User: The binder covers a surface of a DUF3052 family protein where helices, strands and loops mix charged side chains with nonpolar ones.

Target: MTVARKMQIPDASTVVVLGAPADVDLEISGDCVVVSDPADAAQARAVVSFLVRAADLDDVAGPAISAAREDRLAWIAYPKARQLGTDLNRDVLAGLVEIRGARPVRSVSINGVWSALRFRPL

Starting binder: DEDEDEDEDEEEDEEEEKVLKELLKEGAKLGITSKADIIEFMMARMRAEYENDKAQGLTNMTDEEFDFMLAMQAKRYERIFKKLEKKQ

Predicted starting complex, target first:
């Protein structure tokens, strides 16, 4: 099963991917439109933000949080335990996002470095 | 959606268990002998990094948000150490 399928990303949709490292492949279907401009996130079917540090949450994952609050497909990816200098884990990320009005509903592993949480409205 | 993957949660905890075991071993060499002292050491390091970033204008995280994050981390470490104690 592809990462995009685990992340419930539908075919033939616009997907905004923010902050993804060059070596990460989400295996998004070729009939999707994949863009990396946060200005496009308000109209996207799905938003995926890659976040390393809690301090960058609003700048990097703000579009994903907005999508989650509007009940569009929203994921925030974070590094697995102590990789990439992260200060995040599942509990910390979930708590910080709940302050901003979205709750975690699903967890996936992207690869050996990255995990992701899906968020929906409170 | 109610479908959280508990196997993913347990795997993340197990990775952190390994790190904390290593810190306990290194801490013993430096006279740090308890889980409470290891947690305090980890929290102090995170606070020092935050204060340095704040002094340089490199973070917009408020003191209140940082304190919340730190409390969540302390609870996570306590949970993990409790699991380690049960395994021994």

How are mutations to this binder compared?

Model: Each step mutates the best binder so far, the parent, and is compared with it. All structures, and all gains, losses or ties in binding, are computed rather than measured.

User: What does p.Glu65Asp do in the binder's third helix?

Model: Predicted affinity is about unchanged, so the parent stays. The shorter acid keeps the salt bridge to target Arg100 and touches target Leu96, but lies near the like charge of target Asp58.

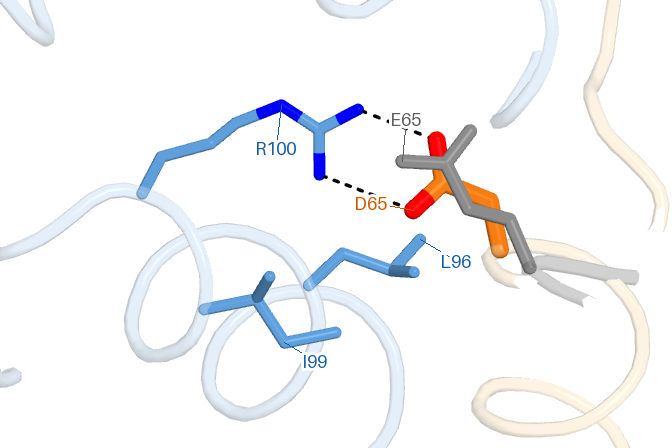
The p.Glu65Asp site with target Leu96, Ile99 and Arg100, showing the old side chain in gray, the new in orange and target residues in blue. These views use one predicted model apiece and draw its polar contacts as dashes; some don't hold up in repeat predictions, and the text doesn't count them.

User: And p.Arg76His, further along that helix?

Model: It outperforms by a wide margin in silico and becomes the parent. Arginine touches target Asn89 and forms a salt bridge with target Asp91; histidine lies against both and hydrogen-bonds to Asp91. A compact polar ring may fit here better than a long, flexible cation.

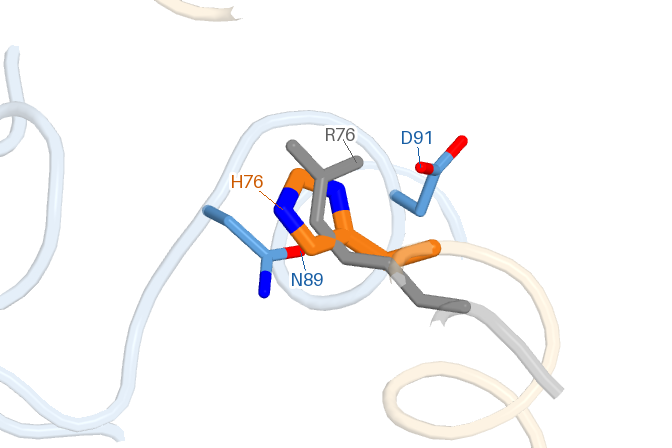
The p.Arg76His site with target Asn89 and Asp91.

User: What about p.Asp53Ser, p.Asn60Gln, p.Met61Ile and p.Lys75Ile together?

Model: Predicted affinity is much lower. Binder Ser53 loses the salt bridge to target Arg53. In the binder's loop, Gln60 gains hydrogen bonds to target Ala55 and Asp59, while Ile61 keeps target Ala54 but loses Ala55. Position 75 has no stable contact either way. The lost charge pair may matter, but no mutation is isolated.

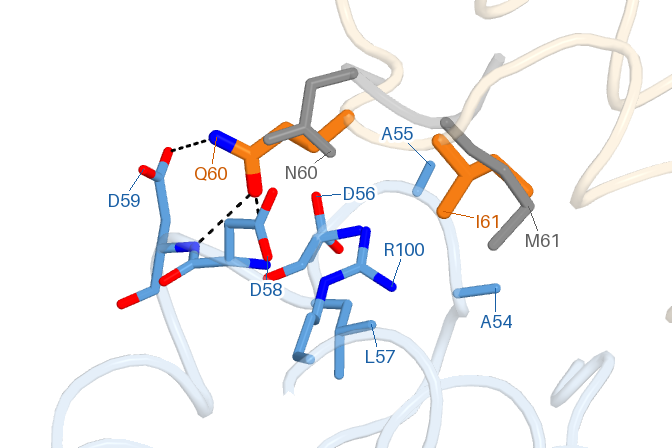
The p.Asn60Gln and p.Met61Ile sites near target Ala54, Ala55 and Asp59, with the old binder overlaid on the new pose.

User: How do p.Asp1Val, p.Glu16Val and p.Met69Lys fare?

Model: They underperform badly in silico. The valines lose a glancing contact with target Arg103 and a contact with target Ala81, respectively. In the third helix, Lys69 gains a salt bridge to target Asp87 and keeps Val92, but leaves Leu96. A charge may suit those nonpolar neighbors poorly, though the valines could also be responsible.

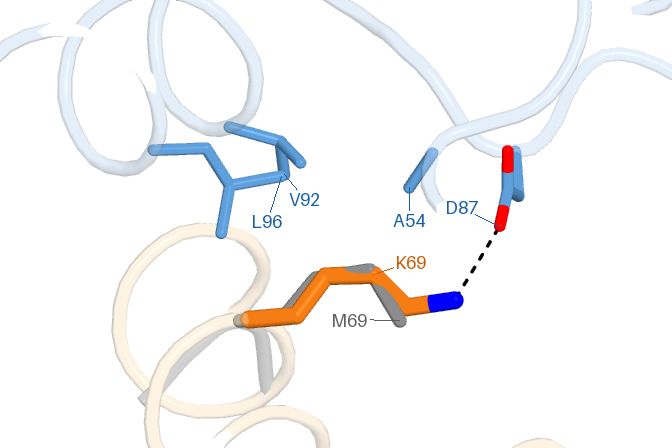
The p.Met69Lys site with target Asp87, Val92 and Leu96.

User: Take p.Glu11Asn and p.Glu16Leu in the first helix, with p.Phe68Glu and p.Gln73Asp in the third.

Model: Predicted affinity is far lower, and the binder cannot be placed reliably. In the parent, Glu11 engages target Lys80 and Ser109, Glu16 touches target Ala81, Phe68 covers target Gly95, Leu96 and Ile99, and Gln73 hydrogen-bonds to target Asn89 and the Asp87 backbone. Which disruption matters most is unclear.

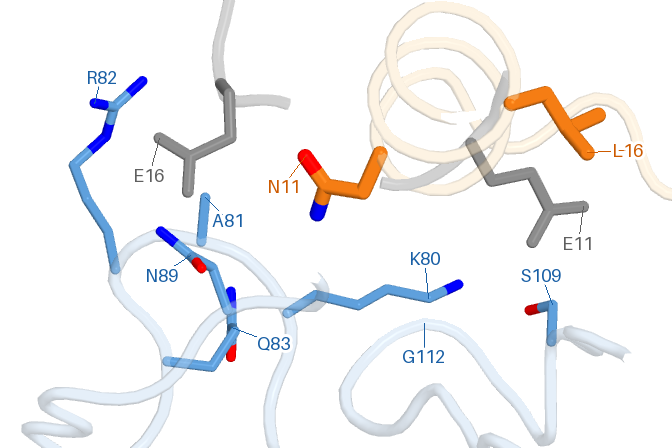
The p.Glu11Asn and p.Glu16Leu sites near target Lys80, Ala81 and Ser109.

User: What happens with p.Met72Gly in the third helix?

Model: It underperforms in silico. Methionine rests on target Val92 and Gly95, whereas glycine only grazes target Asp91 and Val92. Losing the side chain probably leaves a gap, and glycine may also loosen the helix.

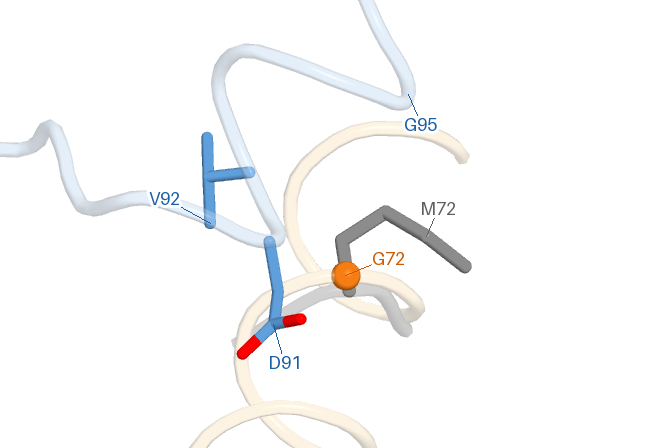
The p.Met72Gly site with target Asp91, Val92 and Gly95.

User: And p.Glu8Asp, p.Glu12Leu and p.Arg79Met?

Model: Predicted affinity is lower. Binder Asp8 gains a salt bridge to target Lys6 and a hydrogen bond to the Ser109 backbone. However, Leu12 in the first helix touches target Lys80 and cannot reproduce glutamate's hydrogen bonds to target Tyr78 and the Arg90 backbone. Met79 in the third loses the salt bridge to target Asp91. These losses plausibly outweigh the gains.

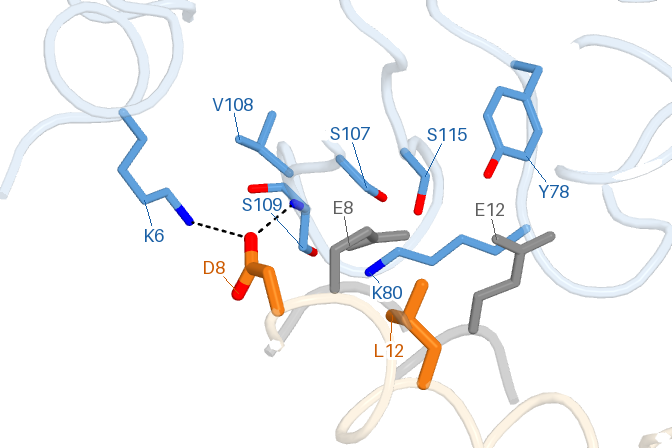
The p.Glu12Leu and p.Glu8Asp sites with target Lys6, Tyr78, Lys80 and Ser109.

User: What of p.Glu12Val, p.Phe68His, p.Met72Thr and p.Tyr77Trp?

Model: The set falls far below the parent in silico. Binder Val12 also loses glutamate's hydrogen bonds. His68 keeps target Gly95 but leaves Leu96 and Ile99, Thr72 shifts from target Gly95 toward Asp91, and Trp77 touches target Arg82 without tyrosine's hydrogen bond. Both polar and nonpolar contacts erode, so the cause may be shared.

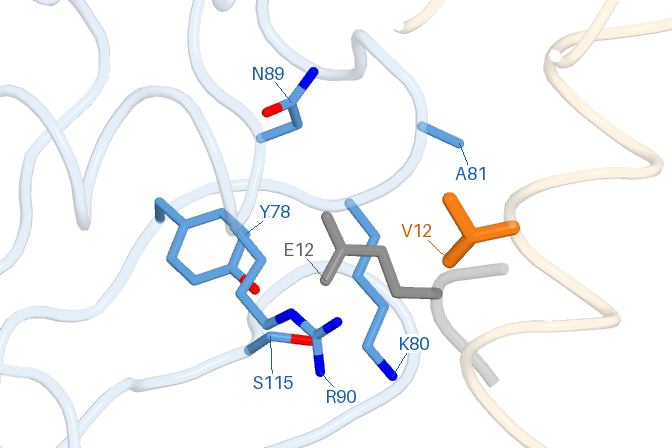
The p.Glu12Val site with target Tyr78, Lys80, Ala81 and Arg90.

User: What does p.Glu16Leu do alone?

Model: Predicted affinity is much lower, with no dependable placement of the binder. Glutamate's contact with target Ala81 hardly explains so large an effect. Its charge may help orient the first helix near target Lys80 and Arg82. This mutation could by itself account for the earlier result that includes it.

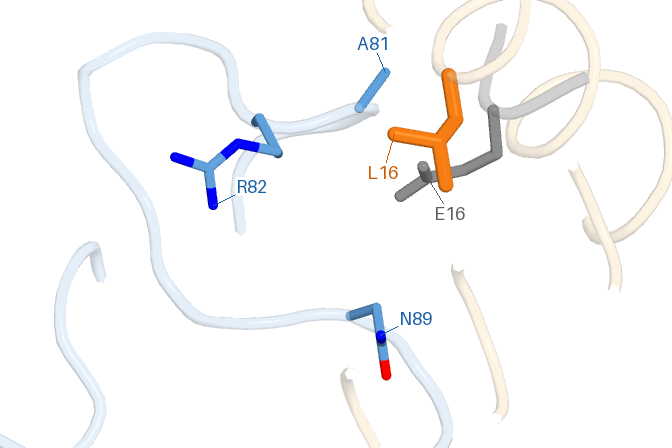
The p.Glu16Leu site with target Ala81, Arg82 and Asn89.

User: How about p.Glu8Arg and p.Asp9Glu in the N-terminal tail, plus p.Met61Ile?

Model: They underperform in silico. Binder Arg8 extends its contact from target Val108 to Ser107 and Ser109, Glu9 keeps the salt bridge to target Arg90, and Ile61 again loses target Ala55. Binder Glu11 and Glu12 each lose a hydrogen bond, so the changes may unsettle the first helix.

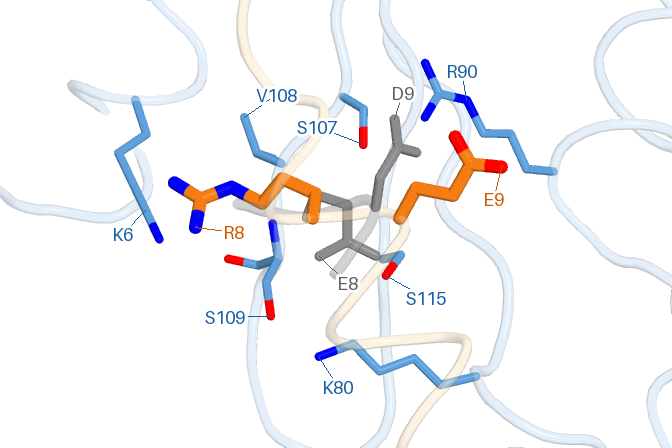
The p.Glu8Arg and p.Asp9Glu sites with target Arg90, Ser107, Val108 and Ser109.

User: And p.Asp1Phe, p.Glu4Pro and p.Asp53Ser?

Model: Predicted affinity is lower. Binder Phe1 replaces a faint contact by nestling against target Arg90, Pro104, Val105 and Leu117. Pro4 loses a slight touch on target Val105, and Ser53 again gives up the salt bridge to target Arg53. The new aromatic contacts apparently cannot offset the other changes.

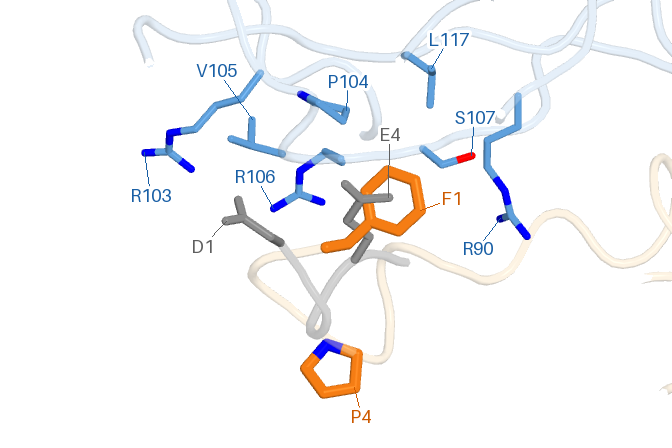
The p.Asp1Phe and p.Glu4Pro sites with target Arg90, Pro104, Val105 and Leu117.

User: What follows from p.Glu65Ile, p.Phe68Met and p.Tyr77Arg, all in the third helix?

Model: They underperform heavily in silico. Binder Ile65 loses target Leu96 and the Arg100 salt bridge, Met68 reaches only target Ile99, and Arg77 loses the hydrogen bond to target Arg82. Like histidine, methionine covers less of the patch than Phe68, suggesting that a broad nonpolar ring suits it.

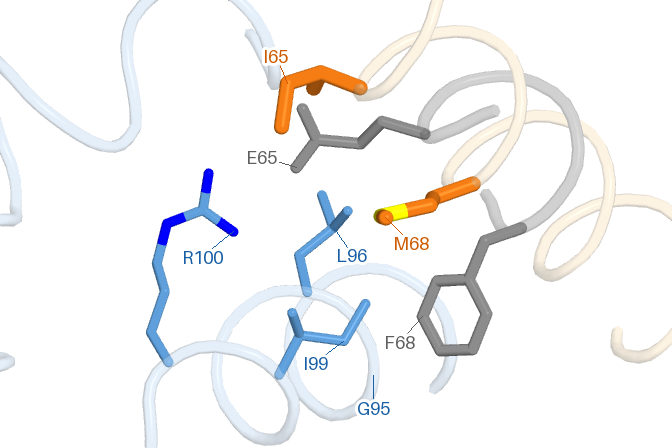
The p.Phe68Met and p.Glu65Ile sites with target Gly95, Leu96, Ile99 and Arg100.

User: Consider p.Glu11Gln, p.Glu12Asp and p.Asp53Trp.

Model: Predicted affinity is lower than the parent's. Neutral Gln11 loses the bonds to target Lys80 and Ser109. The shorter Asp12 hydrogen-bonds to target Ser115 instead of Tyr78 and the Arg90 backbone, and binder Trp53 touches target Arg53 without pairing charges. Both charge and reach seem relevant.

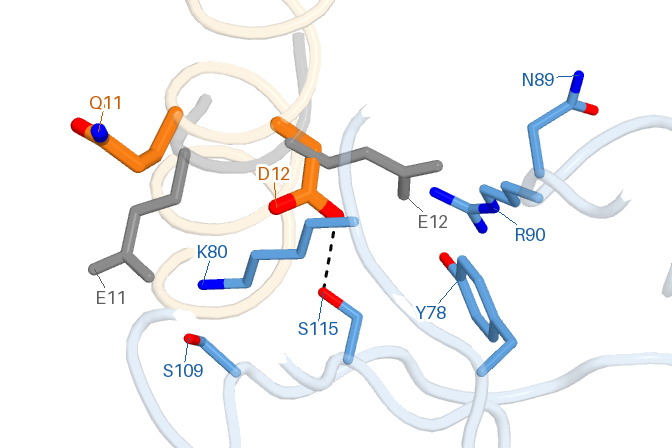
The p.Glu12Asp and p.Glu11Gln sites with target Tyr78, Lys80, Arg90, Ser109 and Ser115.

User: What about p.Glu8Met, p.Glu65Arg and p.Lys75Arg?

Model: The trio underperforms in silico. Binder Met8 spreads along target Ser107, Val108 and Ser109, and position 75 still has no lasting partner. Arg65 replaces the salt bridge to target Arg100 with like charges close together, a plausible source of the loss.

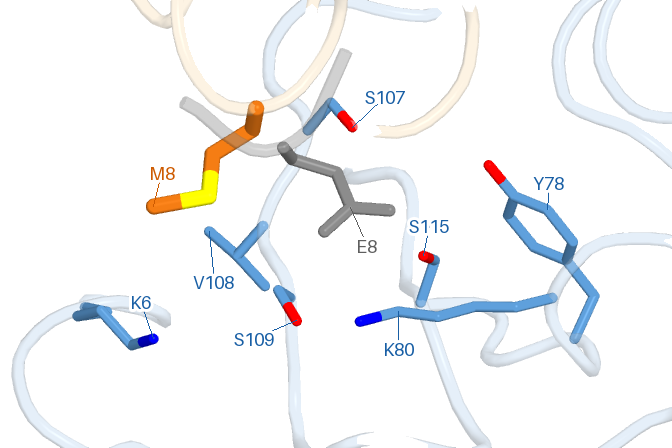
The p.Glu8Met site with target Ser107, Val108 and Ser109.

User: And p.Asp3Leu, p.Glu4Ser and p.Asp7Leu in the tail, with p.Met72Leu?

Model: Predicted affinity is higher, and all four pass into the new parent. Neither aspartate has a stable partner, whereas Leu7 lies along target Pro104, Val105 and Arg106, with its backbone hydrogen-bonded to target Arg90, and Leu3 brushes target Val105. Ser4 loses a marginal contact, and Leu72 preserves the fit on target Val92 and Gly95. Nonpolar contact along the strand may help, though no mutation is tested alone.

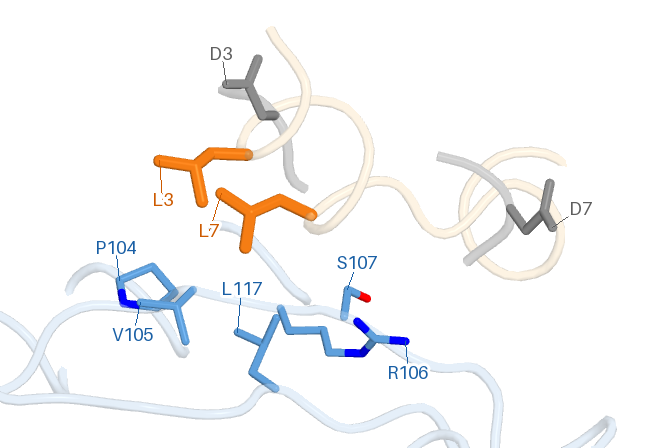
The p.Asp7Leu and p.Asp3Leu sites with target Pro104, Val105 and Arg106, with the old binder overlaid on the new pose.

User: What do p.Leu7Asn, p.Glu8Tyr and p.Glu10Pro do?

Model: They outperform in silico and are carried forward together. Binder Asn7 gives up leucine's contacts and only skims target Ser107, but binder Leu3 settles onto target Pro104 and Val105. Tyr8 trades a salt bridge with target Arg90 for contact with Arg90, Ser107 and Leu117. Pro10, like the glutamate it replaces, has no stable partner, but may help start the first helix. The tail seems to find a better arrangement.

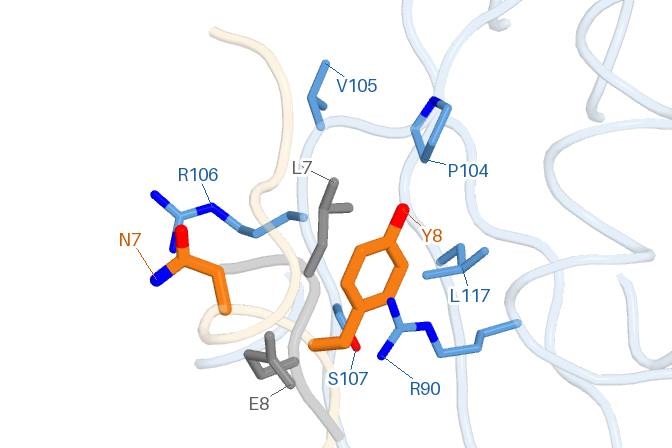
The p.Leu7Asn and p.Glu8Tyr sites with target Arg90, Pro104, Val105, Ser107 and Leu117.

User: How do p.Asn7Leu, p.Glu16Asp and p.Glu65Asp compare?

Model: Predicted affinity is far lower. Binder Leu7 regains its strand contacts, while Leu3 loses target Pro104 and Arg106, so the leucines may compete. Asp16 loses target Ala81, and Asp65 here loses target Leu96 and Arg100. Since p.Glu65Asp alone is neutral in the starting binder, its effect may depend on context.

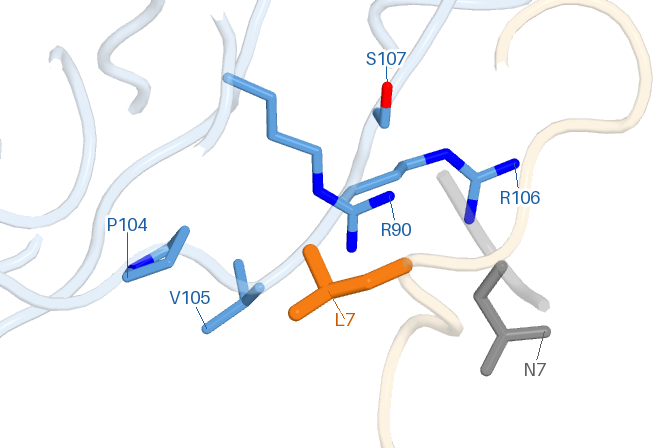
The p.Asn7Leu site with target Arg90, Pro104, Val105 and Arg106.

User: And p.Glu2Tyr, p.Tyr8Trp, p.Glu16Gln and p.Arg79Trp?

Model: They underperform markedly in silico. Binder Tyr2 trades a faint touch on target Arg103 for Ala94 and Pro104. Trp8 loses target Leu117, Gln16 loses target Ala81, and Trp79 keeps target Arg90 but loses the Asp91 salt bridge. Every replacement of binder Glu16 accompanies a large predicted loss, hinting that both its length and charge matter, though only leucine is tested alone.

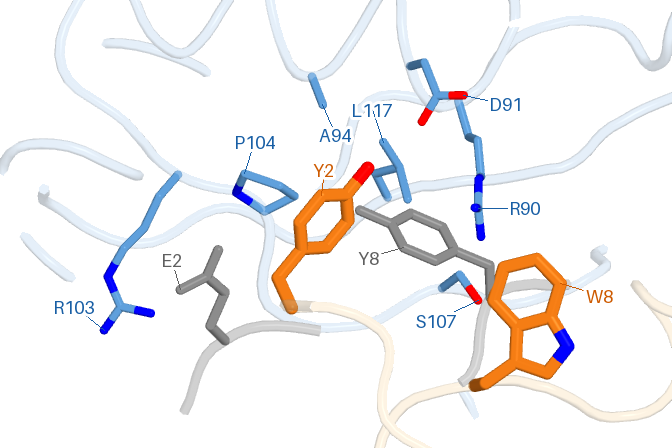
The p.Tyr8Trp and p.Glu2Tyr sites with target Arg90, Ala94, Pro104 and Leu117.

User: What does p.Glu15Arg do in the first helix?

Model: Predicted affinity is essentially level, and the parent is retained. Glutamate only grazes target Ala81, while arginine touches target Lys80 and hydrogen-bonds to the Gly112 backbone. Binder Glu11 loses its bond to target Ser109 and binder Asp9 leaves target Val108, perhaps cancelling the gain.

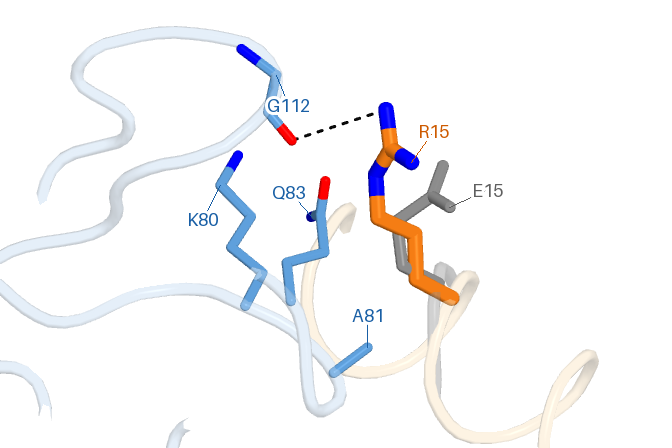
The p.Glu15Arg site with target Lys80, Ala81 and Gly112.

User: Which design is best overall?

Model: It combines p.Asp3Leu, p.Glu4Ser, p.Asp7Asn, p.Glu8Tyr, p.Glu10Pro, p.Met72Leu and p.Arg76His. It far outperforms the starting binder in silico, with a confidently modelled interface.

Its sequence is: DELSDENYDPEEDEEEEKVLKELLKEGAKLGITSKADIIEFMMARMRAEYENDKAQGLTNMTDEEFDFMLALQAKHYERIFKKLEKKQ

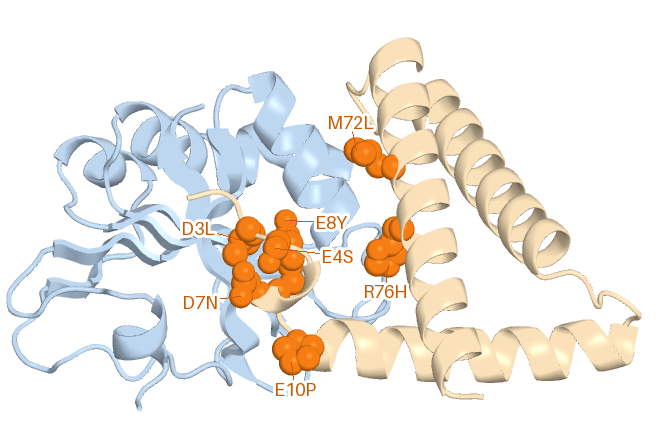
The whole final complex, with the target in pale blue, the binder in pale orange and side chains that differ from the start as orange spheres.

User: What does this target want from a binder?

Model: In the third helix, the predictions favor nonpolar Phe68, Met69 and Leu72 over target Val92, Gly95, Leu96 and Ile99. Polar residues flank them: an acid at 65 for target Arg100, Gln73 and His76 for target Asn89, and His76 and Arg79 for target Asp91. Histidine at 76 is the clearest single gain.

In the first helix, they favor glutamates: Glu11 for target Lys80 and Ser109, Glu12 for target Tyr78 and the Arg90 backbone, and Glu16 beside target Ala81. The second helix offers an acid to target Arg53. The tail does best with Leu3 along target Pro104 to Arg106 and Tyr8 against target Arg90 and Leu117, while keeping acids for the nearby basic residues.

The predictions argue against leucine at 16 and glycine at 72. Less certainly, because these mutations come in groups, they also disfavor shortening or neutralizing those first-helix glutamates, replacing Phe68, removing binder Asp53 and placing a positive charge at 65 or 69.